Researcher: The target is the flagellar biosynthesis repressor FlbT from Rhodospirillales.

Target sequence: MALKIKLKPHEKAIINGAVIQNGPRATEFIVKNFAQILREPEVMQQEDATTPAKRTYFAAQLMLLDPDNAEAYKARFQSLLDDLAQALTNKEMLGKLTAAAGAVAQDNYYQALRQIRDVIDYEQVLLEHPPVDADRTPPPGEAD

Starting minibinder sequence: MSEELKKSIEEFEKSEKEYQEKKKRIDELLEKGLSLKETIREFNKIAKGAKRARGMLIWKVLRYFKQKEEKQ

Backbone model:
């Protein structure tokens, strides 16, 4: 419903497609009605969408960045989300994907992105402590 | 829409098309009734050089065999 937005000095945000840039001091304001909002640090670049959760994030982001084509992006988002959900076993993370899907169904793309961000963070922890890499060809002399 | 966003969308769509093509080939592979070991061997041939598609599709193979085991 109402959303409090905090911007650092000079930080940019997108509000309903308009790009705004904060002034020299930190600012706080309340958006009292629904709006499609994304702060610049939350924007994912296509070249960085390299994991299942990040690709799901990027698809949801397109609905916010390019709303005239949102229905096409919803279909892609759902396909990526379904594949991601089938790959995960953590019940808390699955719950966040369910919440993200519900948020997209209500055109609340920012909330969907927030939920998927938590799944991305979970993925990064797994990547920092990877299991055995089944796709890696071991160097000579390693058991595999 | 900015030119940068348009280019990013085009690159994203190309990557998704490649994924869907490999997914179709993996679906066809799973229908052959091969063992897990044989299926992984063939999967590796299909996913060669496609690091992102490999990461997304290996779980599809593993899920298939887990579900097959649970039906018994």
């Amino acid at each position: 419903m109402a959303l409090k937005i905090k911007l650092k000095p000079h930080e940019k945000a997108i509000i309903n497609g308009a790009v705004i840039q904060n002034g020299p001091r930190a600012t706080e304001f309340i958006v009292k009605n629904f709006a499609q909002i994304l702060r610049e640090p939350e924007v994912m670049q296509q070249e960085d969408a390299t994991t299942p959760a990040k690709r799901t994030y990027f698809a949801a982001q397109l609905m916010l960045l390019d709303p005239d084509n949102a229905e096409a992006y919803k279909a892609r988002f759902q396909s990526l989300l379904d594949d991601l959900a089938q790959a995960l076993t953590n019940k808390e993370m699955l719950g966040k994907l369910t919440a993200a899907a519900g948020a997209v169904a209500q055109d609340n793309y920012y909330q969907a992105l927030r939920q998927i961000r938590d799944v991305i963070d979970y993925e990064q922890v797994l990547l920092e402590h990877p299991p055995v890499d089944a796709d890696r060809t071991p160097p000579p002399g390693e058991a595999d | 829409m900015s030119e940068e966003l348009k280019k990013s969308i085009e690159e994203f769509e190309k990557s998704e098309k490649e994924y869907q093509e490999k997914k179709k080939r993996i679906d066809e592979l799973l229908e052959k009734g091969l063992s897990l070991k044989e299926t992984i061997r063939e999967f590796n041939k299909i996913a060669k050089g496609a690091k992102r598609a490999r990461g997304m599709l290996i779980w599809k193979v593993l899920r298939y065999f887990k579900q097959k085991e649970e039906k018994q």

Modeller: The structures are computed, so every effect on binding is a prediction, not a measurement.

Researcher: Does S8N, in the binder's first helix, weaken or strengthen its grip on the target?

Modeller: Neither, the predicted grip is essentially unchanged. Asparagine is a somewhat larger polar side chain than serine, but neither version has a reliable placement on the target, so there are no contacts to compare. The starting design remains the running best.

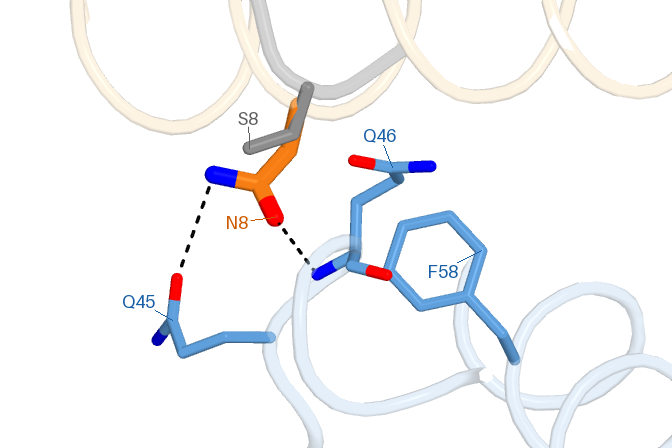
S8N near target Q45, Q46 and F58, with the old side chain gray, the new one orange and target residues blue. Here and below, any dashes link polar atoms that lie close in one sampled model; the discussion ignores those that don't recur across predictions.

Researcher: After F12L, in the same helix, does binding go down?

Modeller: Yes, predicted binding goes down. Leucine is still hydrophobic but lacks the broad aromatic ring. That surface may matter, though the docking is too uncertain to show how.

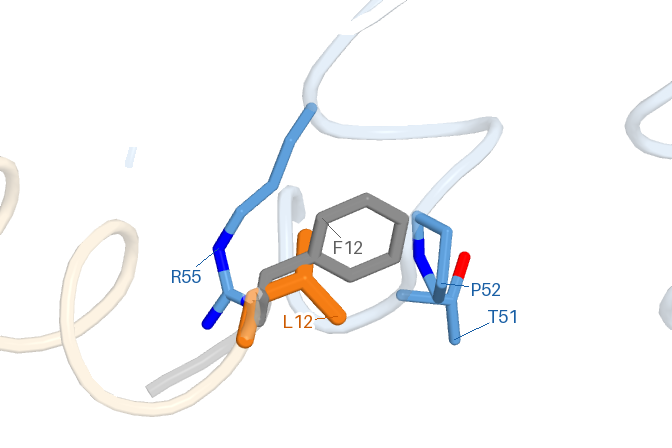
F12L near target T51, P52 and R55, with the old binder laid onto the new pose.

Researcher: Does E13K do anything to binding at all?

Modeller: Yes, it is predicted to weaken it. This first-helix position switches from negative to positive, which could be unfavorable near a basic patch, but neither model is settled enough to establish that.

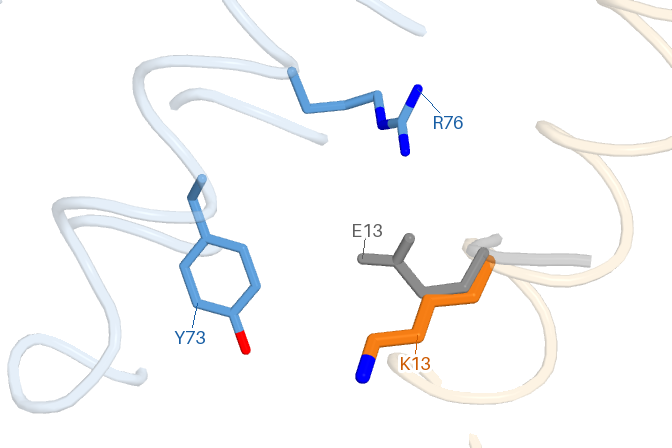
E13K with target Y73 and R76.

Researcher: Does E16P loosen or tighten the grip?

Modeller: It loosens the predicted grip. Proline removes a charge and a backbone hydrogen-bond donor from the first helix. Either loss could matter, and there are no dependable contacts to decide between them.

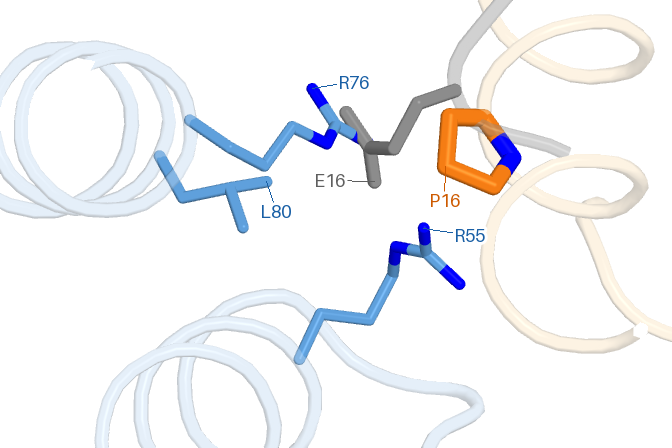
E16P with target R55, R76 and L80.

Researcher: With Y19R, does binding drop?

Modeller: No, predicted binding stays level. An aromatic side chain on the first helix becomes a flexible, positive one, and the binder still has no clear placement. The starting design is kept.

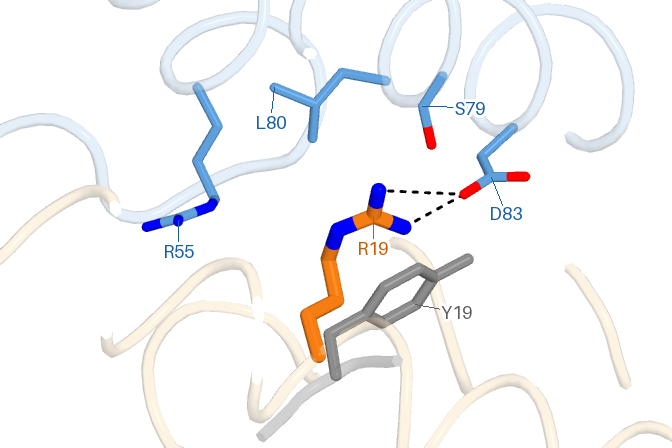
Y19R with target R55, S79, L80 and D83.

Researcher: Does R52Y, in the third helix, have any effect?

Modeller: Yes, it strengthens predicted binding. The previously uncertain complex now has a credible arrangement, with binder Y52 lying against target R55 and hydrogen bonding to it. Tyrosine plausibly removes repulsion between two arginines while offering a ring to rest against. This candidate becomes the running best.

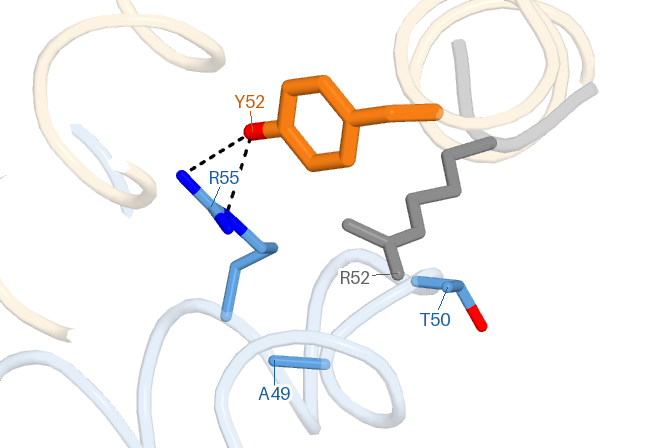
R52Y near target A49, T50 and R55, with the old binder laid onto the new pose.

Researcher: Does F43W/N44Q, in the second helix, weaken or strengthen the hold?

Modeller: Neither, the modelled hold is about the same. Binder F43 rests against target A134 and binder N44 only grazes it, while neither larger replacement keeps a lasting contact. Those loop contacts seem to contribute little, and the pair is not carried forward.

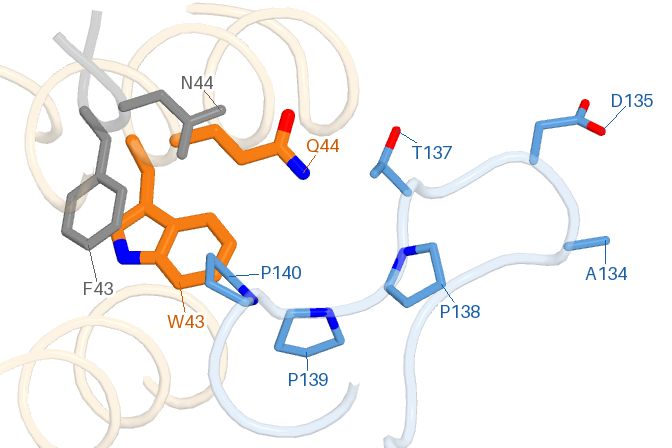
F43W/N44Q with target A134, D135 and T137 through P140.

Researcher: After K23L, does binding fall?

Modeller: Yes, it falls in the prediction. Binder K23, on the first helix, forms a salt bridge with target D83. Leucine cannot pair with that charge, which may explain why the docking becomes uncertain.

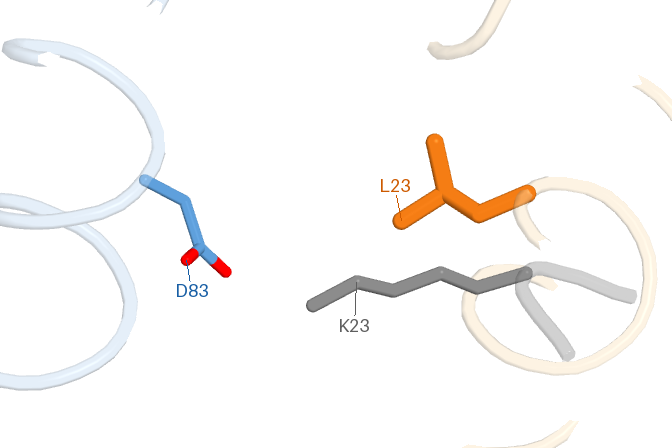
K23L with target D83.

Researcher: Does E16L change binding at all?

Modeller: Yes, it greatly weakens predicted binding. Binder E16 forms a salt bridge with target R55 and lies against target R76 and L80. With leucine, no reliable arrangement remains. Proline also does harm here, so the common cause may be losing a negative charge beside two arginines.

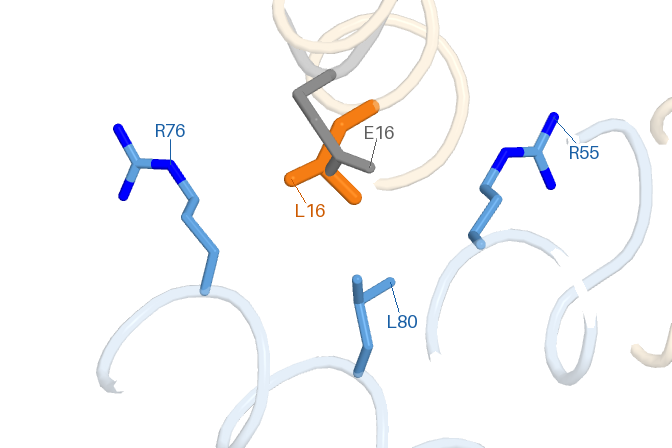
E16L with target R55, R76 and L80.

Researcher: Is the grip weaker or stronger with Y52R/M56S?

Modeller: Weaker, as modelled. In the third helix, this removes the tyrosine bonded to target R55 and shortens binder M56, which covers target T51, P52 and R55. The placement turns uncertain again. Undoing R52Y could account for that alone, so the serine's effect is unknown.

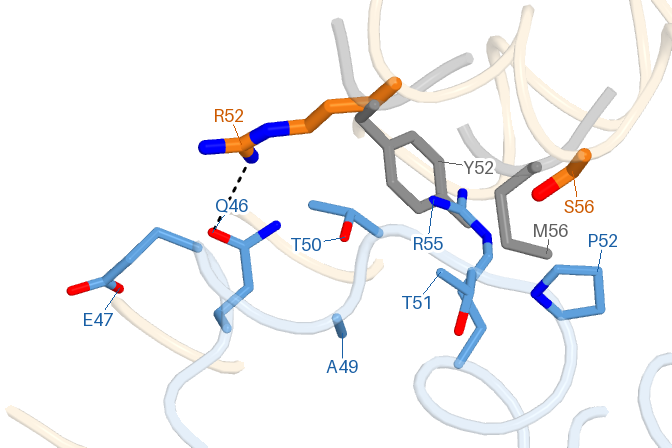
Y52R/M56S with target residues including T50, T51, P52 and R55.

Researcher: Does binding go down after L5P?

Modeller: Yes, predicted binding goes down sharply. Binder L5 makes a hydrophobic contact with target L65, whereas the proline candidate has no trustworthy docking. Proline may both sacrifice that contact and disturb the start of the first helix.

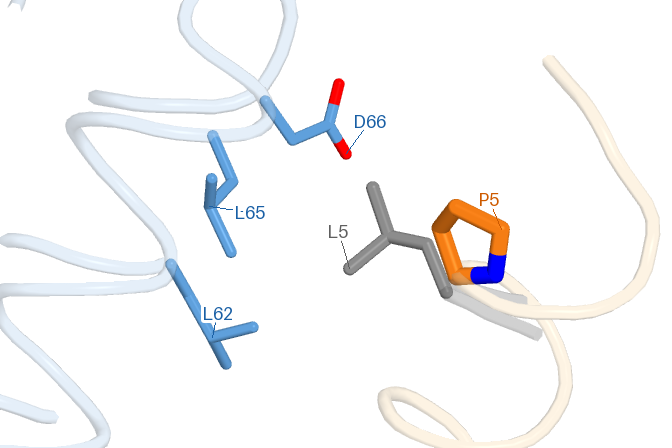
L5P with target L62, L65 and D66.

Researcher: Does E21K/F65L make any difference?

Modeller: Yes, it strengthens predicted binding by a large margin. Binder position 21, on the first helix, has no persistent contact before or after. On the third helix, binder L65 meets target P131, where the phenylalanine had no stable partner.

The binder also shifts. Its F12 trades target A59 for Q46, its S15 hydrogen bonds to that glutamine, and its Y19 gives up a hydrogen bond to target D83 to lie against R55. Binder M56 leaves target P52. Leucine may fit the loop better, but neither mutation can be credited alone. Both join R52Y in the running best.

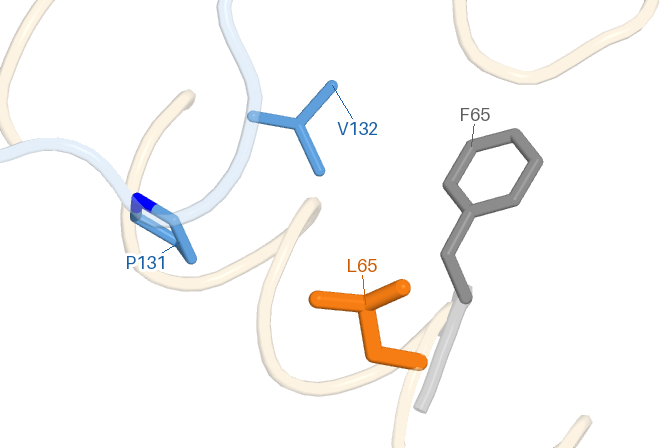
F65L near target P131 and V132, with the old binder laid onto the new pose.

Researcher: Does I58V weaken or strengthen the grip?

Modeller: Neither, the computed grip hardly changes. Binder I58, on the third helix, nestles against target L126 and L127, while the shorter valine only brushes L127. Binder V61 gains contact with target P131, and binder Y52 stops resting on target R55. The gains and losses may offset each other, and isoleucine stays.

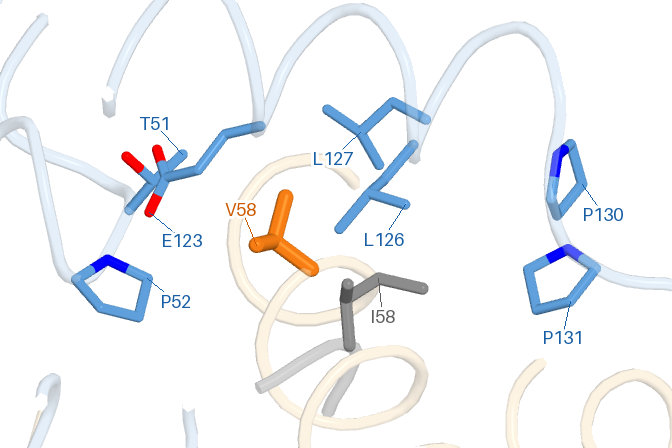
I58V with target residues including L126, L127, P130 and P131.

Researcher: After K60Y, does binding decline?

Modeller: No, predicted binding rises greatly instead. Neither side chain at this third-helix position holds a steady target contact. Elsewhere, binder F12 and S15 lose their contacts with target Q46, and binder Y19 loses target L80, so the contacts do not explain the gain. K60Y is carried into the running best.

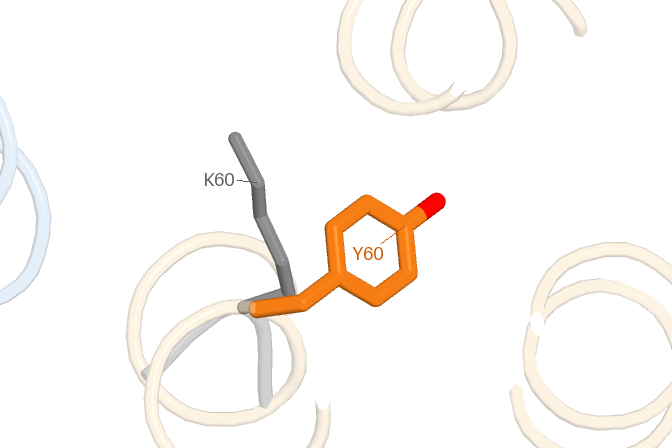
K60Y, with no target residue close enough to be drawn.

Researcher: Does L57F/W59V do anything to binding?

Modeller: Yes, it severely weakens predicted binding. On the third helix, binder W59 reaches target P52, L84, A87, L88, V119 and E123, and hydrogen bonds to E123. Valine keeps only P52 and A87. Binder position 57 also loses target A134, binder L62 loses target L126, and binder K66 stops resting on target A87 and L88. Emptying the tryptophan's largely hydrophobic pocket is a likely cause, though the paired mutations leave that unproven.

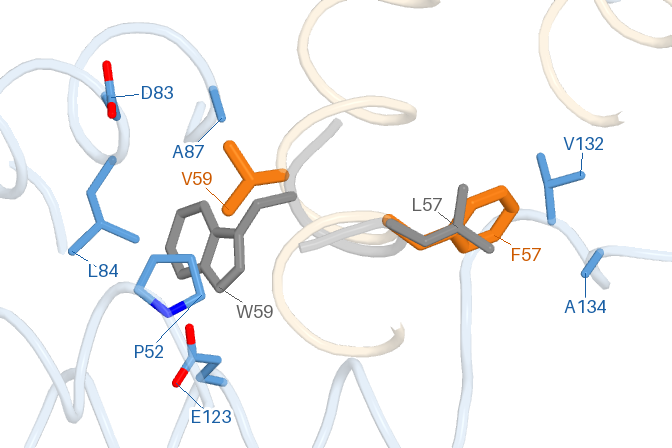
L57F/W59V with target residues including P52, L84, A87, E123 and A134.

Researcher: Does F12L/L62M tighten or loosen the hold?

Modeller: It loosens the predicted hold considerably. Binder F12 sits against target F58 and L62. Leucine keeps F58, loses L62, and picks up target R76 and a backbone hydrogen bond to R55. On the third helix, binder L62 touches target A87 and L126, and methionine adds P52, L84 and L88.

The binder moves, however, and its K23 no longer lies against target D83, while its R54 loses a hydrogen bond to target L127. The new contacts may come at the expense of the overall fit. F12L alone is unfavorable in the starting design, but its share here is unclear.

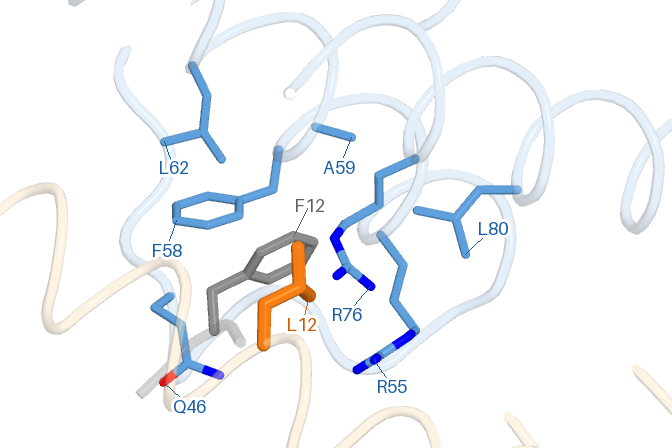
F12L with target residues including R55, F58, L62 and R76.

Researcher: With Y19E, does binding go down?

Modeller: Yes, predicted binding drops steeply. Glutamate still touches target R55, as tyrosine does, but forms no salt bridge. The binder shifts, losing packing between its I9, F12 and K23 and target D66, L62 and D83, respectively. Since arginine here is neutral in the starting design, negative charge near target D83 may be the problem, although that earlier complex is too uncertain for a firm comparison.

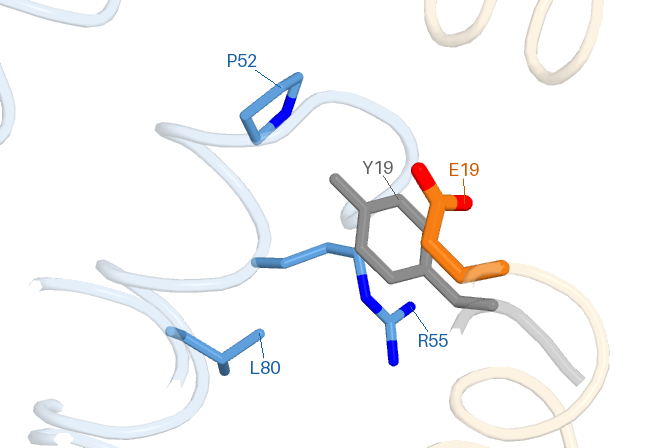
Y19E with target P52, R55 and L80.

Researcher: Does R54V/R63D affect binding at all?

Modeller: Yes, it is predicted to weaken it greatly. Both positions lie on the third helix. Binder R54 hydrogen bonds to the backbone of target L127, which valine can only lean against. Binder R63 hydrogen bonds to target Q86 and rests on Q86 and A87, while aspartate holds neither. The binder shifts, and its W59 loses target L88 and V119. The long hydrogen-bond donors may help seat this helix, but their separate roles are unresolved.

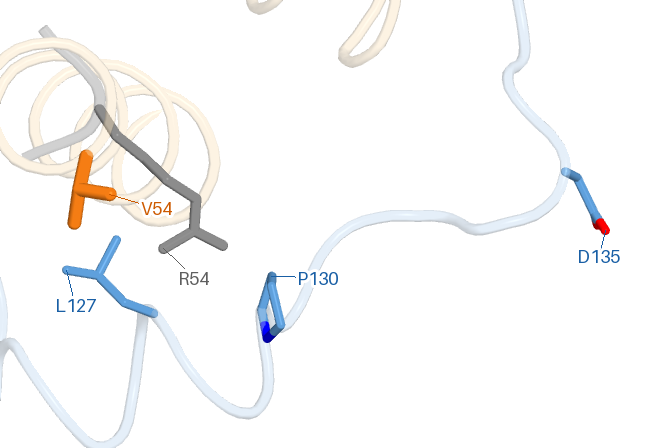
R54V with target L127, P130 and D135.

Researcher: Which design is best overall?

Modeller: The one carrying E21K/R52Y/K60Y/F65L. It is predicted to bind far better than the start, with a confidently modelled interface.

Final sequence: MSEELKKSIEEFEKSEKEYQKKKKRIDELLEKGLSLKETIREFNKIAKGAKYARGMLIWYVLRYLKQKEEKQ

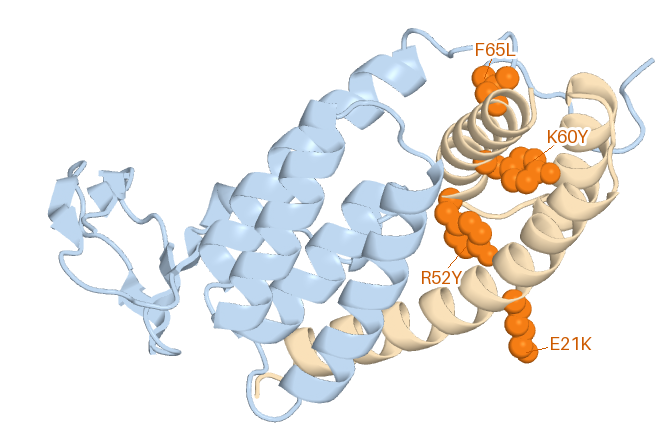
The final complex, with the target pale blue, the binder pale orange and the side chains of E21K/R52Y/K60Y/F65L as orange spheres.

Researcher: What does this target want from a binder?

Modeller: The predictions favor an interface carried by the first and third helices. On the first, they favor matched charges: acidic E13 and E16 facing target R76 and R55, and basic K23 facing target D83. Hydrophobic binder L5 and F12 cover target L65, F58 and L62, while the ring of binder Y19 lies against target R55.

On the third helix, they favor tyrosine over arginine at binder position 52, which ends up against target T50. The best model has bulky binder W59 among target P52, L84, L88 and V119, bonded to E123, and long donors at binder R54, R63 and K66 reaching target L127, Q86 and nearby backbone. Binder Y60 and the K21/L65 pair are favored too, though only the leucine has a steady target contact.

The predictions argue against proline at binder positions 5 and 16, removing the matched charges, leucine at 12 and glutamate at 19. They also disfavor the paired mutations that shrink binder W59 or replace R54 and R63. Binder positions 43, 44 and 58 appear to tolerate conservative changes.